Scientist: The target is a MaoC-like domain-containing protein from Gammaproteobacteria, possibly just one domain of it: MHYLEDLTDGLEFNLGSFIMSKEAILDFAEKYDPQAFHLDEEVAEEMFGGLIASGWHTSSLCHRLVVDNFLTQTACMASPGVDQLKFIKPAFVNDKLTGTLTVISTRQFESKPDRGIAKLQVELLNASREKVLSYIGGVIVSCKPANG

The starting minibinder is: SYLGPIKDLVAMYDVFSESTLMSMFNVTLDKLPGVSDKDKAKLKSVKLSNIVDRYDEIKKLTTDEDILKAVMKYAGLSEKQAKIFIETIANMVQ

The predicted pose of the binder on its target:
């Protein structure tokens, strides 16, 4: 269990990877982002060189990596949201995308001193180690119990 | 103490943009009981940077009365509105 005090500046987490399947791309796009370049391989080939996932789909899968490999192992109380979400490069069919999370800083709250905020840099990299997606996340994390 | 919530605002401002924090502030404010629509409209118009940029001055103040007066001055708020502002900030970290 990671408490606020355990999240030291510069600490990195390998979040693991996922493979962007064609079936998943089509299913997500049909429901949530039905643009031609997410559904029609001929259009996508002409515009981008292949079928690409919605950025919102890629971000949702990235968040799943954060949940499975960081949040469930952290005394997380809430997340107010994310900032500076960037769709930097396309995620193509069958891309293997790897997530990293870096602790940028933490600050204990004064009005609620049993918790604080962690500033996190989250990035998703392709097999060529190019950034596909990045964002700054904030997470409210509990401090260690006083009688620990 | 009124300083605690302001320090927490500065910590959040280091992580999030003003627009993200204003969204959080507005949602929190809308959940507070007993705030008139006129007061909500005024509070939603406040630039959080007006307080955050003055934190080095505000942190030197030794009484809640002086901190409240500073919030009133820098955010352009009445005493009632400044108290609601501080309460809203305090509830954003819950």
């Amino acid at each position: 269990m990671h408490y606020l005090e355990d999240l030291t500046d510069g600490l990195e987490f390998n979040l693991g990877s996922f493979i962007m399947s064609k079936e998943a791309i089509l299913d997500f796009a049909e429901k949530y982002d039905p643009q031609a370049f997410h559904l029609d391989e001929e259009v996508a080939e002409e515009m981008f060189g292949g079928l690409i996932a919605s950025g919102w789909h890629t971000s949702s899968l990235c968040h799943r990596l954060v949940v499975d490999n960081f949040l469930t192992q952290t005394a997380c109380m809430a997340s107010p949201g994310v900032d500076q979400l960037k769709f930097i490069k396309p995620a193509f069919v069958n891309d293997k995308l790897t997530g990293t999370l870096t602790v940028i800083s933490t600050r204990q709250f004064e009005s609620k001193p049993d918790r604080g905020i962690a500033k996190l840099q989250v990035e998703l990299l392709n097999a060529s180690r190019e950034k596909v997606l990045s964002y700054i996340g904030g997470v409210i994390v509990s401090c260690k119990p006083a009688n620990g | 103490s009124y300083l605690g919530p302001i320090k927490d605002l500065v910590a959040m401002y280091d992580v999030f943009s003003e627009s993200t924090l204003m969204s959080m502030f507005n949602v929190t404010l809308d959940k507070l009981p007993g705030v008139s629509d006129k007061d909500k409209a005024k509070l939603k118009s406040v630039k959080l940077s007006n307080i955050v940029d003055r934190y080095d001055e505000i942190k030197k103040l030794t009484t809640d009365e002086d901190i409240l007066k500073a919030v009133m001055k820098y955010a352009g708020l009445s005493e009632k509105q400044a108290k609601i502002f501080i309460e809203t900030i305090a509830n954003m970290v819950q």

Colleague: Every structure and binding effect we discuss is computed, not measured.

Scientist: The first trial swaps G4S, P5A, D8S and A11W in the binder's first helix. What happens?

Colleague: Predicted affinity falls sharply, and no reliable binding pose emerges. In the starting design, D8 hydrogen-bonds to the target's E110 and S111 loop, G4 and P5 lie beside that loop, and A11 rests against target R107. Serine may be too short to replace D8, or tryptophan too bulky for position 11, but the swaps can't be separated.

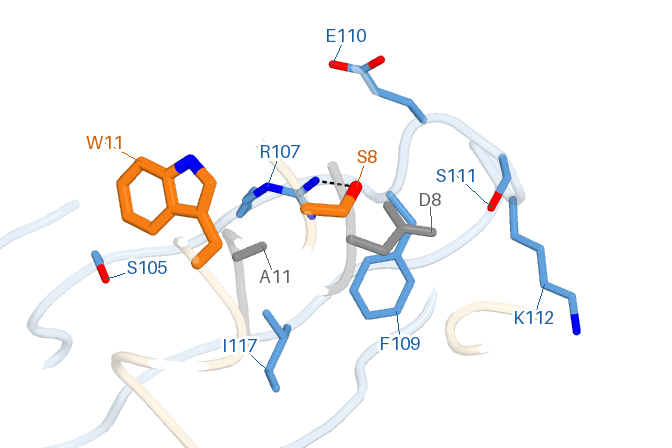
D8S and A11W near target R107 and F109 to K112, with old side chains gray, new ones orange and target residues blue. Throughout, dashed lines are the polar contacts of just the one model drawn; the text counts only contacts that most of the models share.

Scientist: What about K7A in the first helix, with S17T and V93P in loops?

Colleague: The modelled interface improves, making this the baseline. A7 still touches target E110, though the lysine's salt bridge is gone. T17 keeps serine's hydrogen bonds to target D83 and adds packing, plausibly through its extra methyl group. P93 gives up valine's contact with target F109 and K112 and only grazes I140. Meanwhile the binder's D8, A11 and M12 gain packing, so no single swap can take the credit.

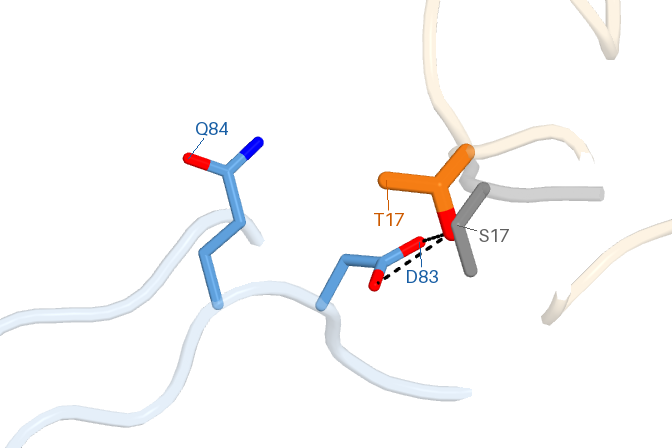
S17T beside target D83 and Q84.

Scientist: How do D8Q, D14Y and Q94W fare?

Colleague: They bring a large predicted loss, with no dependable pose. In the baseline, D8 bonds to the target loop, D14 in the same helix forms a salt bridge with target R107, and the terminal Q94 lies against target F109 and K112. Removing both carboxylates while adding aromatic bulk may disrupt those contacts.

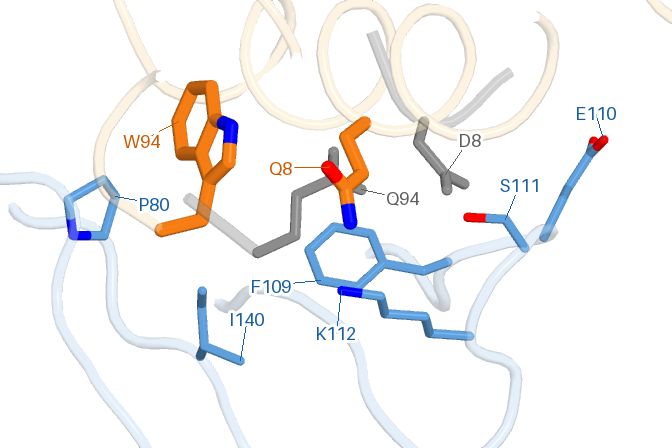
Q94W and D8Q around target F109, E110, S111 and K112.

Scientist: Suppose we take M12I in the first helix, plus D14R and Q94R.

Colleague: Predicted affinity is essentially unchanged, so the baseline stays. I12 keeps methionine's contact with target F109 but loses P80 and I117, and the binder's F16 also loses I117. R14 retains its backbone hydrogen bond to target K119 but puts a positive charge near R107. R94 gains hydrogen bonds to target S111 and the R115 backbone. Gains and losses may cancel, and the D14 salt bridge appears dispensable here.

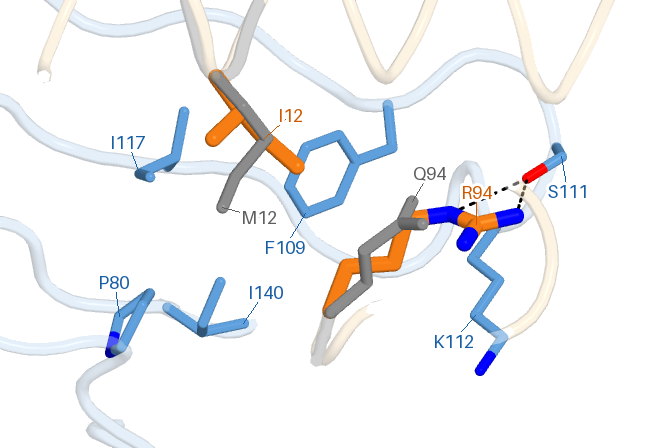
Q94R and M12I near target P80, F109, S111 and I117.

Scientist: And D8P, M12Q, V15A and M24Q?

Colleague: The modelled interface deteriorates badly, leaving no trustworthy pose. M12, V15 and the second helix's M24 normally cover a largely nonpolar target patch that includes P80, F109 and I117. Glutamine adds polarity there, and alanine covers less. Proline also removes D8's hydrogen-bonding side chain and could distort the helix.

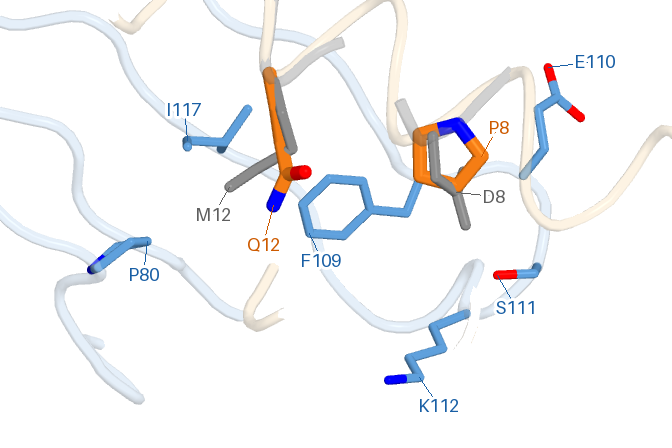
D8P and M12Q overlaid on the baseline pose, near target P80, F109, S111 and I117.

Scientist: What do the leucine swaps A11L and D14L do?

Colleague: That variant is far inferior by the score, and its placement is uncertain. Baseline A11 fits against target R107 and F109, where leucine may lack room. L14 also cannot pair with R107's charge, though the earlier D14R variant held up without that pairing.

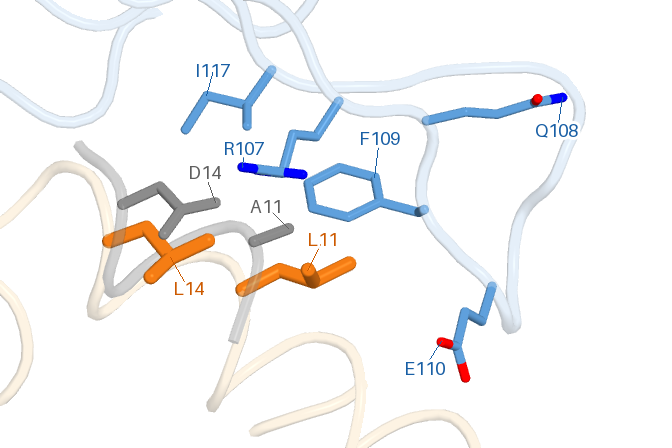
A11L and D14L beside target R107, F109 and I117.

Scientist: How about D8R, D14E and Q94E?

Colleague: Predicted affinity falls steeply, and the pose is unresolved. Aspartate 8 is suited to accepting hydrogen bonds from the backbone of target E110 and S111, whereas arginine is a long, positively charged donor. That is a plausible cause, but lengthening the binder's D14 and putting an acid at 94 could also contribute.

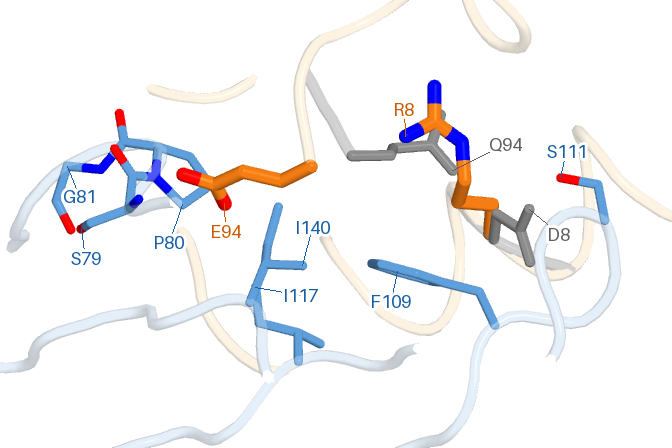
D8R and Q94E overlaid on the baseline pose, near target P80, F109, S111 and I140.

Scientist: What comes of P5Y together with T88V?

Colleague: A predicted gain, and both swaps enter the baseline. P5 only brushes target S111, while the broader tyrosine ring packs against it. The binder's T20 also gains packing on target D83. Position 88, in the sixth helix, has no persistent target contact before or after, so any contribution from valine is probably indirect.

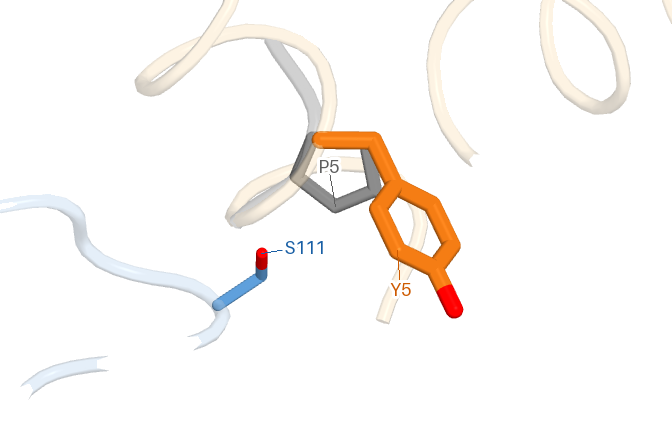
P5Y next to target S111.

Scientist: The next trial combines V10D, A11I, V15D and F16T.

Colleague: The predicted loss is large, with no credible pose. Baseline V15 packs against target I117 and K119, and F16, just past the first helix, spreads over P80, G81, D83, I117 and G138. An acid and a small polar residue would probably cover that surface poorly. Isoleucine may crowd A11's spot, while V10 hardly reaches target R107 to begin with.

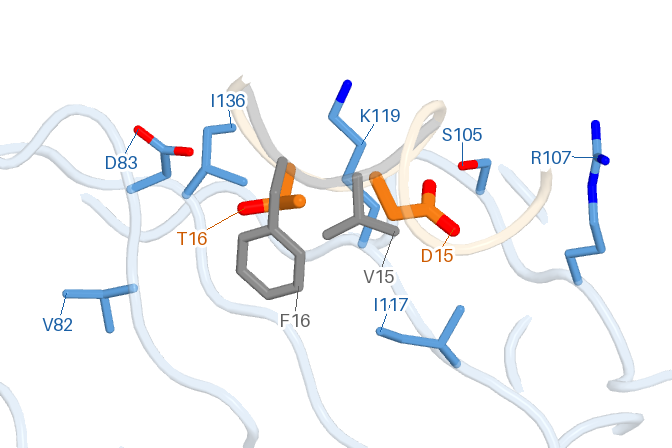
F16T and V15D overlaid on the baseline pose, near target D83, I117 and K119.

Scientist: What if the binder takes tyrosines through D8Y and V15Y?

Colleague: The modelled interface deteriorates severely, and no pose is convincing. Tyrosine cannot readily copy D8's compact hydrogen bonding to target E110 and S111. At 15, its ring may be too large for the space valine fills against target I117 and K119.

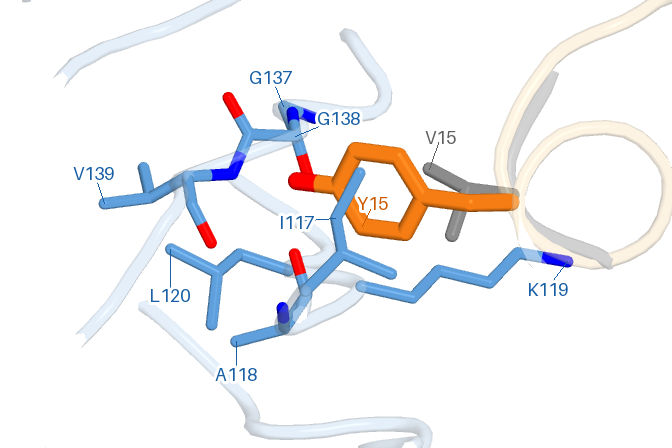
V15Y overlaid on the baseline pose, near target I117, K119 and G138.

Scientist: And V10D by itself?

Colleague: Predicted affinity rises, giving a new baseline. Where valine scarcely meets target R107, aspartate packs against it and forms a salt bridge, and the binder's A7 gains a backbone hydrogen bond to the same arginine. This swap is isolated, so it earns the credit, probably through charge pairing. It also suggests that the earlier variant containing V10D suffered from its other swaps.

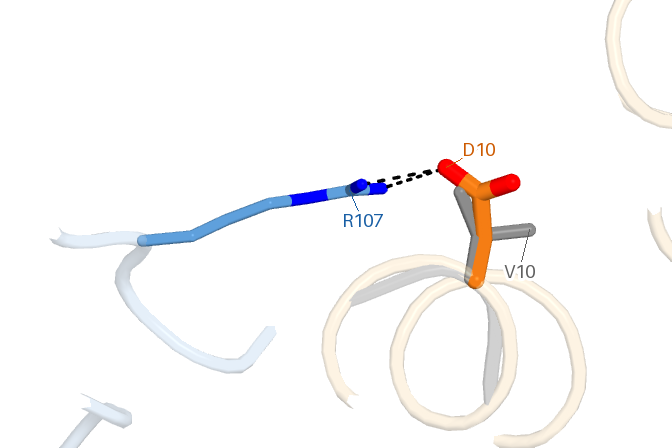
V10D beside target R107.

Scientist: Where do D8S and F16W leave us?

Colleague: Far inferior by the score, without a reliable pose. Serine may not reproduce D8's bonds to the target loop, and tryptophan may overfill F16's site by target P80, G81 and G138. Every variant replacing D8 has lost its pose, although each carries other swaps too.

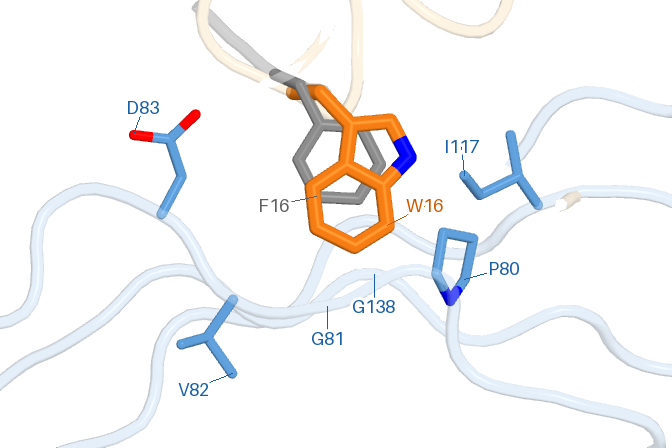
F16W overlaid on the baseline pose, near target P80, G81, I117 and G138.

Scientist: What is the effect of Y5A and A11S?

Colleague: Predicted affinity falls a long way, and the binder has no settled placement. Alanine removes the ring that meets target S111, and serine brings a hydroxyl to A11's contact with target R107 and F109. Serine is small, so if position 11 is responsible, bulk alone can't explain its sensitivity. Alanine's nonpolar surface and preference for helices may matter too.

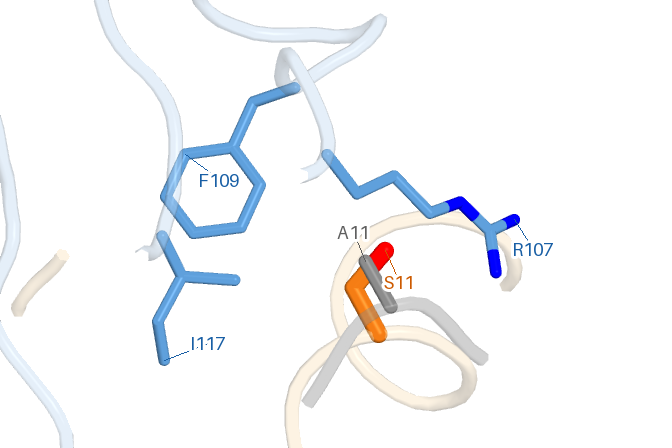
A11S overlaid on the baseline pose, near target R107, F109 and I117.

Scientist: Now consider M12L, M22K, V27A and Q94R.

Colleague: This variant is superior by the score and becomes the baseline. R94 keeps glutamine's packing on target F109 and adds hydrogen bonds to S111 and the backbone of K112 and R115, which suits a long hydrogen-bond donor. L12 keeps target F109 but loses P80 and I117. Positions 22 and 27, in the second helix, make no lasting target contact either way. Q94R also appeared in the trial with no net change, so its bonds alone don't establish the cause.

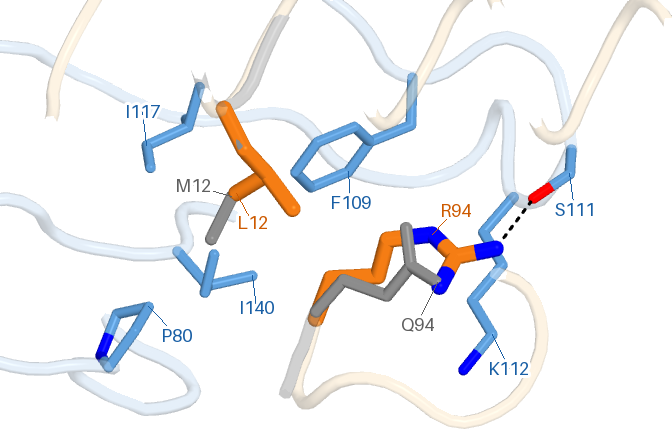
Q94R and M12L near target P80, F109, S111 and K112.

Scientist: What happens with D14P and R94Q?

Colleague: A large predicted loss, though a pose remains. P14 keeps the backbone bond to target K119 but loses the R107 salt bridge, and Q94 packs on target F109 and K112 without arginine's hydrogen bonds. The binder's L12 and P93 gain packing, while F16 and T17 lose some. Earlier designs tolerate glutamine at 94 or a missing bridge at 14, so proline straining the helix is a reasonable suspect. Neither swap is kept.

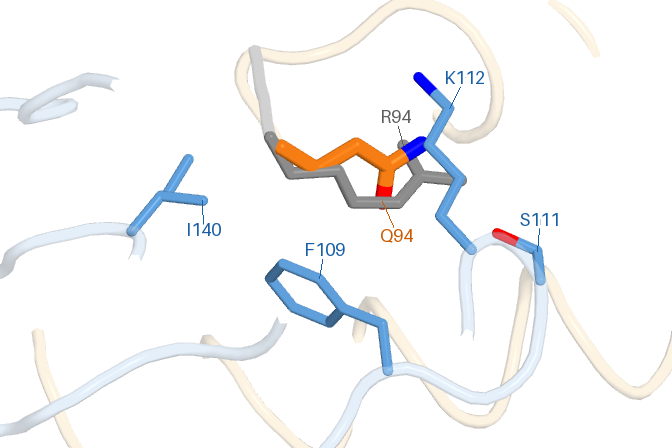
R94Q near target F109, S111, K112 and I140.

Scientist: Which design is best overall?

Colleague: The baseline carrying P5Y, K7A, V10D, M12L, S17T, M22K, V27A, T88V, V93P and Q94R. Its predicted affinity is far above the start's, and its interface is modelled with confidence: SYLGYIADLDALYDVFTESTLKSMFNATLDKLPGVSDKDKAKLKSVKLSNIVDRYDEIKKLTTDEDILKAVMKYAGLSEKQAKIFIEVIANMPR

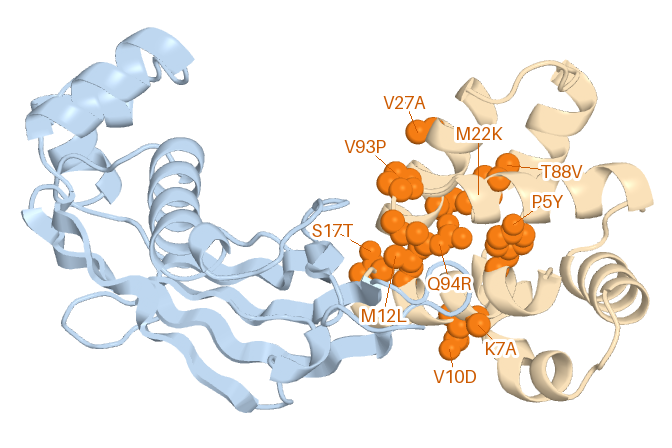
The whole final complex, with the target pale blue, the binder pale orange and side chains that differ from the start as orange spheres.

Scientist: So what does this target want from a binder?

Colleague: The predictions favor a helix with aspartate at 8, hydrogen-bonding to the target's E110 and S111 loop, and aspartate at 10, pairing with target R107. Aspartate at 14 meets that arginine too, but seems less essential. Nonpolar contact comes from a small alanine at 11, leucine or methionine at 12, valine at 15, phenylalanine at 16 and methionine at 24, across target F109, I117 and P80. At the edges, the favored designs have tyrosine at 5 on target S111, threonines at 17 and 20 on D83, and arginine at 94 bonding around S111 to R115.

The predictions argue against replacing the binder's D8, enlarging or adding polarity to 11, 15 and 16, or putting proline at 8 or 14. Those cautions come from combined swaps, and only V10D has support on its own.